Researcher: The target is a DUF1292 domain-containing protein from Eubacteriales: MLEIKTSSGFEIEINEQVLDNMELIDALSELEDNEFAISKVTLLVLGKEGKKRLYDHLRREDGTVPVQKVADEIGEIFTSQTGEAGKN

The starting binder is a nanobody, numbered sequentially along its chain: QVQLQESGGGLVQAGGSLRLSCAASGTTDGIVFMGWYRQAPGKERELVAGILSGGYIVYADSVKSRFTISRDNAKNTVYLQMNSLKPEDTAVYYCAAARLKGGASSYWGQGTQVTVSS

Predicted structure:
């Protein structure tokens, strides 16, 4: 399990085996539609409960969840891994 | 925007080696994935190898013991060392990248031809 805290204060534990997933890799290579692509990546990395937690963390007062901030948070999660992945 | 430039392809005899390079330029902050796909004539494009920004590496089963992906973060460049090449490795090899900052985008290079002769 990787414990991650993003710069916005979002905290989550993820199983690093979610990174060993061809569906995640394919989704990253096919980011042609921000609404579908980032939602799918978020689900594959965080799971259903984690995705809901992230959306609630980022939700504005008007109830909307900004697409750009979701992308930023997921990007931080990929970058902040603590060396549990295979190295070249 | 991100631009990807592949290099290092060419013609090589079976059993030989090649080293591909892919340099990323432009707005490279926020790149979370760089990797290599290949497409042979009449076939679907397939993943060869990839590396996530946290260092996790993935390989296709067909190349796992023969190919090595690596990254030079200072140069925003990934490399694919291809050893023990076989005629079935003949394909156009494409660099791909994903960027997650201010949105989500993927990028592709123009491709570099690798031809492995008997």
């Amino acid at each position: 399990m990787l414990e991650i805290k993003t710069s916005s204060g979002f905290e989550i534990e993820i199983n690093e085996q979610v990174l060993d997933n061809m569906e995640l890799i394919d989704a990253l290579s096919e980011l042609e539609d921000n609404e579908f692509a980032i939602s799918k990546v978020t689900l594959l990395v965080l799971g259903k409960e984690g995705k809901k937690r992230l959306y609630d963390h980022l939700r504005r007062e008007d109830g909307t969840v900004p697409v750009q901030k979701v992308a930023d948070e997921i990007g931080e999660i990929f970058t902040s891994q603590t060396g549990e992945a295979g190295k070249n | 925007q991100v631009q990807l430039q592949e290099s290092g392809g060419g013609l090589v005899q079976a059993g030989g080696s090649l080293r591909l390079s892919c340099a990323a330029s432009g707005t490279t902050d926020g790149i979370v994935f760089m990797g290599w796909y290949r497409q042979a004539p009449g076939k679907e494009r397939e993943l060869v190898a990839g590396i996530l920004s946290g260092g996790y590496i993935v390989y296709a089963d067909s190349v796992k013991s023969r190919f090595t992906i690596s990254r030079d973060n200072a140069k925003n460049t990934v490399y694919l060392q291809m050893n023990s090449l076989k005629p079935e490795d003949t394909a156009v090899y494409y660099c791909a990248a994903a960027r997650l900052k201010g949105g989500a985008s993927s990028y592709w290079g123009q491709g570099t031809q690798v031809t492995v002769s008997s």

Where does it sit?

Modeller: On a largely helical surface. The binder's CDR2 lies against target L19, I25 and F78, while CDR3 reaches from target L28 and L31 across to A71 and I74. Framework side chains cover target M22, I25 and S29. Every structure and outcome here is a computed prediction, with no laboratory measurement behind it.

Researcher: What is your verdict on L52->P, in CDR2?

Modeller: Unfavourable; predicted binding goes down. L52 rests against target L19, I25 and F78, whereas proline reaches only I25. Binder S53 gains some contact with F78, but proline is probably too short for this hydrophobic patch.

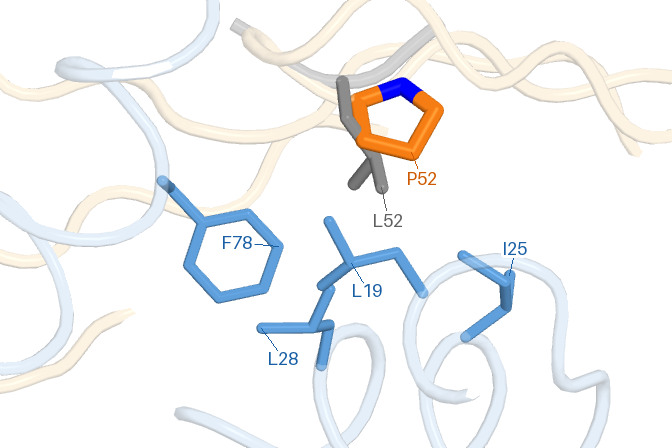
L52->P near target L19, I25, L28 and F78, with the old side chain gray, the new one orange and target residues blue. Here and below, any dashes link polar atoms that lie close in one sampled model; the text counts only contacts that most of the models share.

Researcher: Does G55->S/S106->D strengthen binding?

Modeller: No, predicted binding gets far weaker, and no reliable pose emerges. In the starting design, G55 in CDR2 grazes target K87, and S106 in CDR3 hydrogen-bonds to the backbone of target S29 and L31. Neither replacement can be blamed individually.

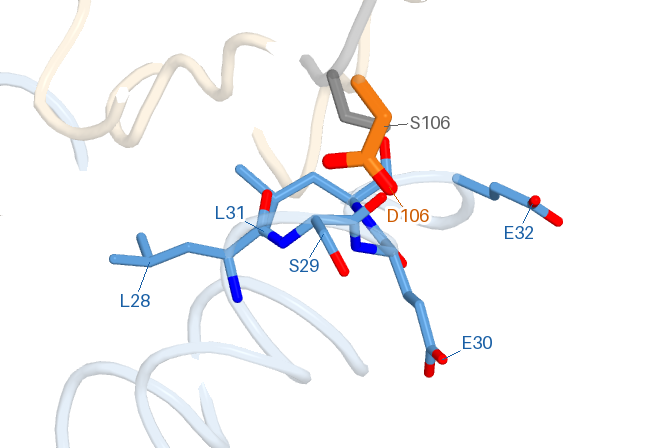
S106->D overlaid on the earlier pose, beside target L28 through E32.

Researcher: How does binding shift, if at all, with I57->P?

Modeller: It shifts downward in the prediction. Neither side chain at this CDR2 position touches the target steadily, and binder G103 even gains a backbone hydrogen bond to target D72. The contacts don't explain the decline, though proline might distort the backbone.

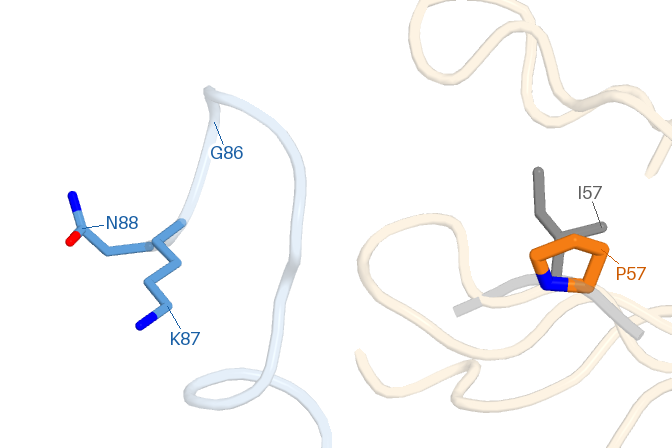
I57->P with target G86, K87 and N88.

Researcher: How would A104->L, in CDR3, change engagement?

Modeller: It weakens modelled engagement. Alanine nestles against target L31 and I38, while leucine meets A37 and I38. Binder S106 loses target S29 and bonds to D33, and binder L47 loses target I25. The extra bulk seems to shift the binder's seating.

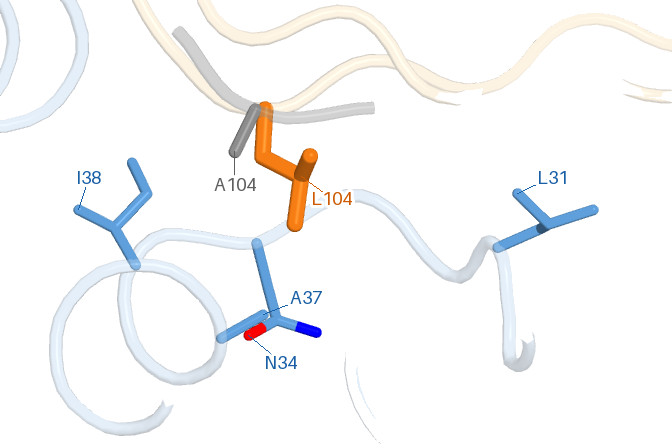
A104->L among target L31, N34, A37 and I38.

Researcher: Is binding better after G102->D, or not?

Modeller: It's predicted to be worse. The CDR3 backbone keeps its hydrogen bond to target D72 and adds one to Q68, but the new carboxylate sits close to D72. Repulsion between the acids probably outweighs the added bond.

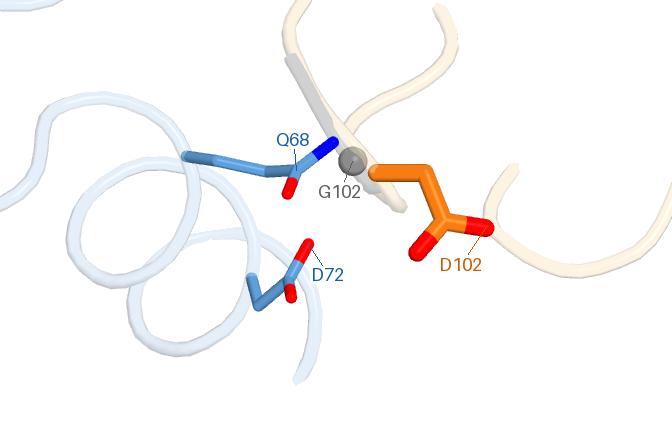
G102->D beside target Q68 and D72.

Researcher: What verdict would you give its neighbour, K101->G?

Modeller: Unfavourable; computed binding falls. Lysine only brushes target D72, and glycine brushes Q68, A71 and D72. Farther away, binder Y37 loses target S29, and binder L52 and V58 lose target I25. A more flexible CDR3 may unsettle the wider interface.

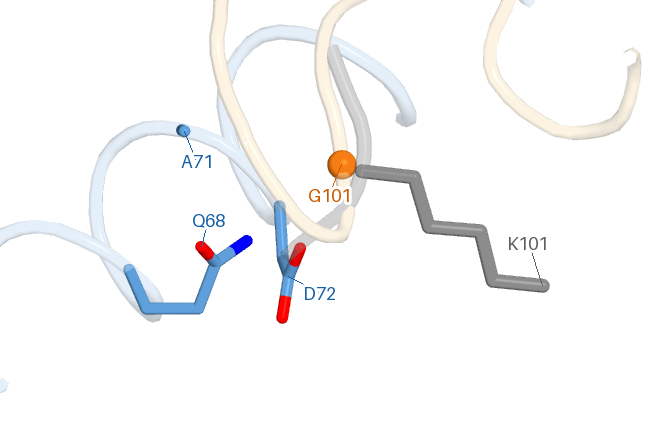
K101->G near target Q68, A71 and D72.

Researcher: Does S53->I, in CDR2, strengthen binding?

Modeller: No, predicted binding gets weaker. Serine hydrogen-bonds to the backbone of target F78. Isoleucine leans on F78 and T82 but has no hydroxyl, and the packing apparently doesn't make up for that bond.

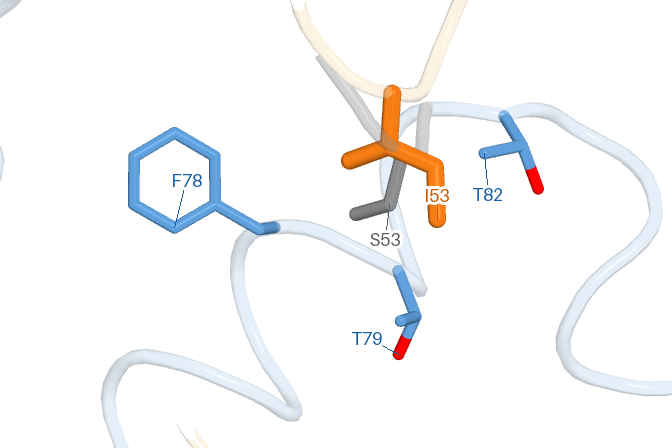
S53->I beside target F78, T79 and T82.

Researcher: And how does binding shift with S53->N?

Modeller: Downward, as modelled. Asparagine touches target F78 and hydrogen-bonds to T79, but the bond to the F78 backbone is gone. This suggests that serine's particular reach matters more than polarity alone.

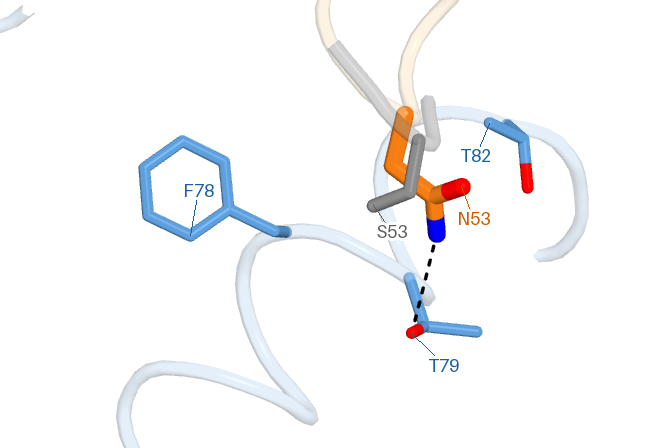
S53->N beside target F78, T79 and T82.

Researcher: How would I51->H/S105->F change engagement?

Modeller: It greatly weakens predicted engagement, leaving no trustworthy pose. I51 in CDR2 has no steady target contact, and S105 in CDR3 only skims target L31. Those sparse contacts don't explain the loss, and either replacement could be responsible.

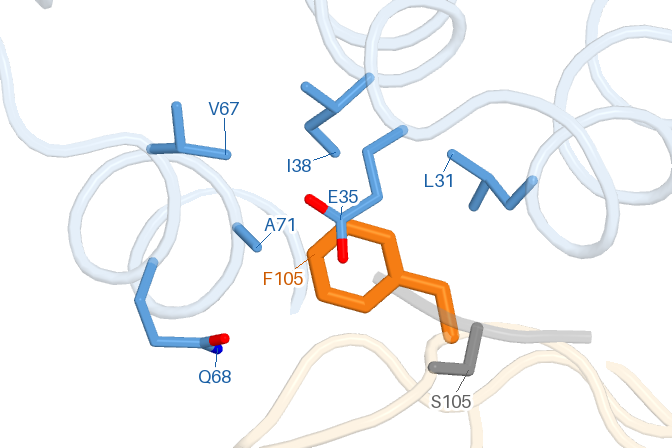
S105->F with target L31, E35, I38, V67, Q68 and A71.

Researcher: Is binding better after I51->L/S53->D?

Modeller: No, the prediction is worse. Position 51 stays clear of the target. D53 bonds to target T79 instead of the F78 backbone, and binder L52 loses F78. The effects can't be separated, but each replacement of S53 so far gives up the same bond. The starting design remains the running best.

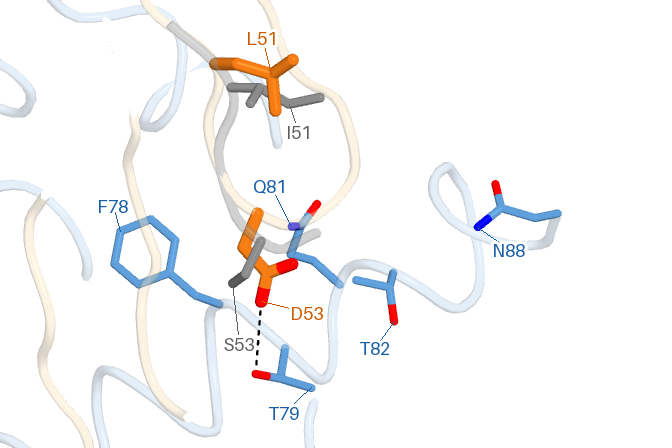
I51->L/S53->D with target F78, T79, Q81, T82 and N88.

Researcher: What is your verdict on S105->R?

Modeller: Favourable; predicted binding goes up. Where serine scarcely meets target L31, arginine forms a salt bridge with E32. A long, positive side chain plausibly suits this acidic target loop. This variant becomes the running best.

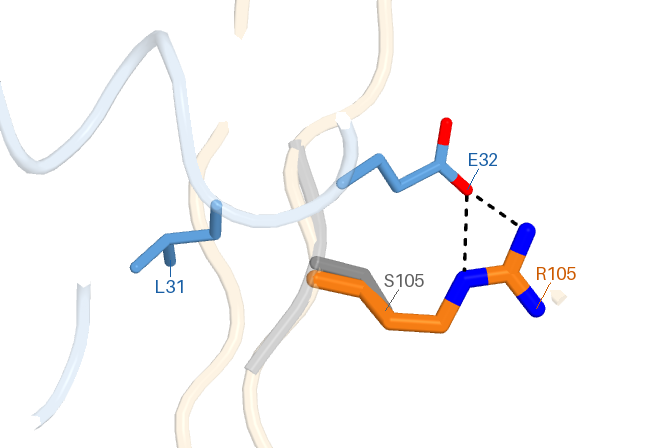
S105->R beside target L31 and E32.

Researcher: Does adding L100->F, in CDR3, strengthen binding?

Modeller: Yes, it strengthens predicted binding. In the running best, leucine touches target I74, G75 and F78. Phenylalanine keeps I74 and otherwise settles among L28, L31, V41 and A71, so the ring probably fills the hydrophobic space between the helices more fully. Binder A104 and S106 also gain hydrogen bonds to target D33 and E30, respectively. F100 joins R105 in the running best.

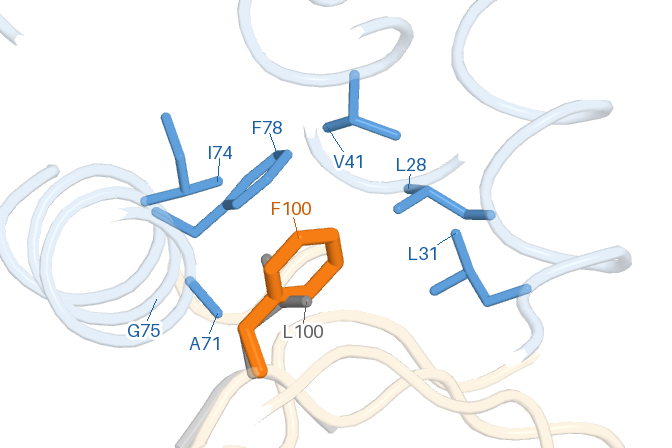
L100->F among target L28, L31, V41, A71, I74, G75 and F78.

Researcher: How does binding shift with S106->Y?

Modeller: It shifts downward in the model. Serine here hydrogen-bonds to the backbone of target L28, E30 and L31. Tyrosine lies against L28, S29, L31 and E32 without those bonds, and binder G54 loses its backbone bond to target F78. The ring seems too bulky for this close polar fit.

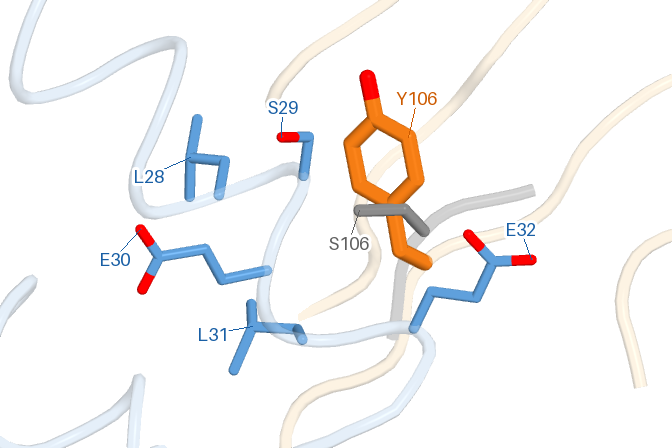
S106->Y beside target L28 through E32.

Researcher: How would L52->Y/S106->D change engagement?

Modeller: It strengthens predicted engagement, and both replacements enter the running best. Tyrosine keeps leucine's contacts with target L19 and F78, adds L24 and L28, and hydrogen-bonds to the L19 backbone. D106 retains bonds to the backbone of target E30 and L31, though not L28. Binder Y56 gains contact with target E16 but loses its bond to D20.

Tyrosine's wider reach is a plausible cause, but no variant isolates it. S106->D also appears in the much poorer pairing with G55->S, so its effect may depend on context.

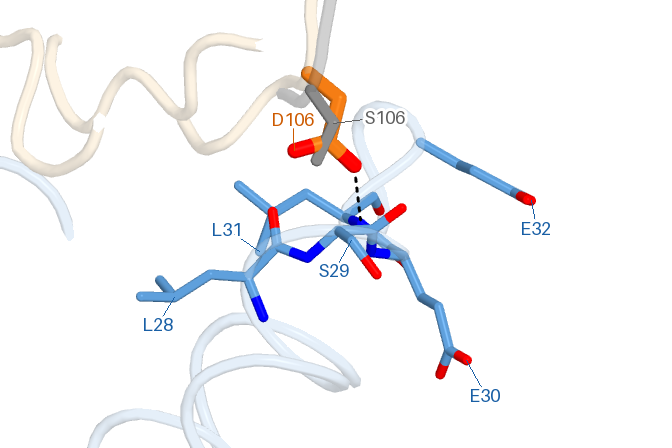
S106->D beside target L28 through E32.

Researcher: Is binding better after Y52->N/D106->T, or not?

Modeller: It's predicted to be much worse, with no dependable pose. Asparagine is unlikely to cover the hydrophobic patch as Y52 does, and threonine may disturb the bonds D106 makes to the target backbone. Their contributions can't be told apart.

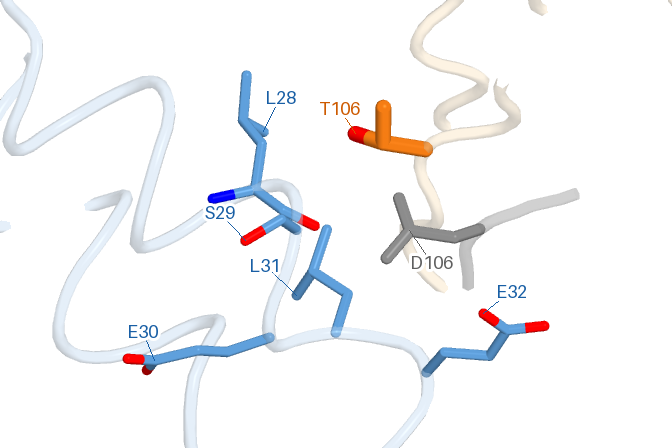
D106->T beside target L28 through E32.

Researcher: What verdict would you give Y52->K/G54->Q?

Modeller: Strongly unfavourable; predicted binding drops sharply and the pose is uncertain. Lysine would bring a charge to the nonpolar patch under Y52. Glutamine might crowd the spot where G54 bonds, backbone to backbone, with target F78. Either could contribute.

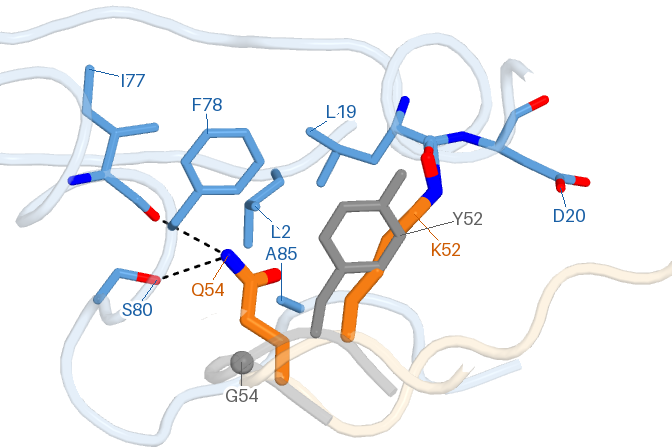
Y52->K/G54->Q with target L2, L19, D20, I77, F78, S80 and A85.

Researcher: Which design is best overall?

Modeller: The one carrying L52->Y/L100->F/S105->R/S106->D, which is predicted to bind far better than the start, with a confidently modelled interface: QVQLQESGGGLVQAGGSLRLSCAASGTTDGIVFMGWYRQAPGKERELVAGIYSGGYIVYADSVKSRFTISRDNAKNTVYLQMNSLKPEDTAVYYCAAARFKGGARDYWGQGTQVTVSS

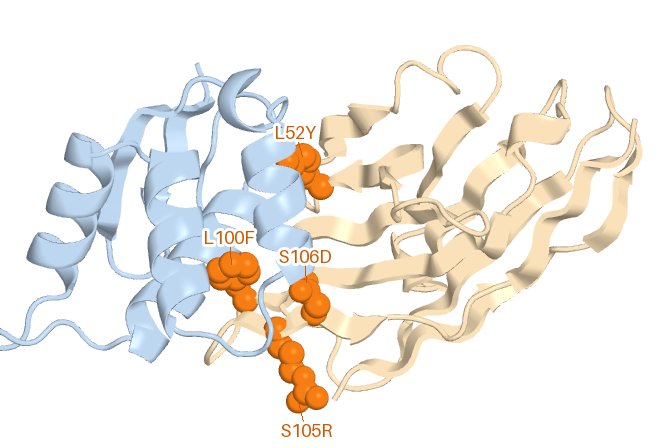
The whole final complex, with the target pale blue, the binder pale orange and side chains that differ from the start as orange spheres.

Researcher: What does this target want from a binder?

Modeller: The predictions favour large hydrophobic side chains at two binder positions: phenylalanine at 100, among target L28, L31, V41 and I74, and tyrosine at 52, against target L19, L24 and F78, although tyrosine's gain comes paired with D106. Binder V32, F33, L47, Y56 and V58 supply the surrounding packing.

They also favour small residues at close approaches: S53 and G54 bonding to the target's F78 backbone, G102 beside target D72, A104 against target I38, and serine or aspartate at 106 bonding to the target backbone around L31. Arginine helps at 105, though its salt bridge to target E32 is not an established contact in the final model.

They argue against an acid next to target D72, bulk at binder 104 or 106, replacing S53, proline at 52 or 57, and glycine at 101. Asparagine and lysine at 52 look unpromising too, although each appears only alongside another replacement.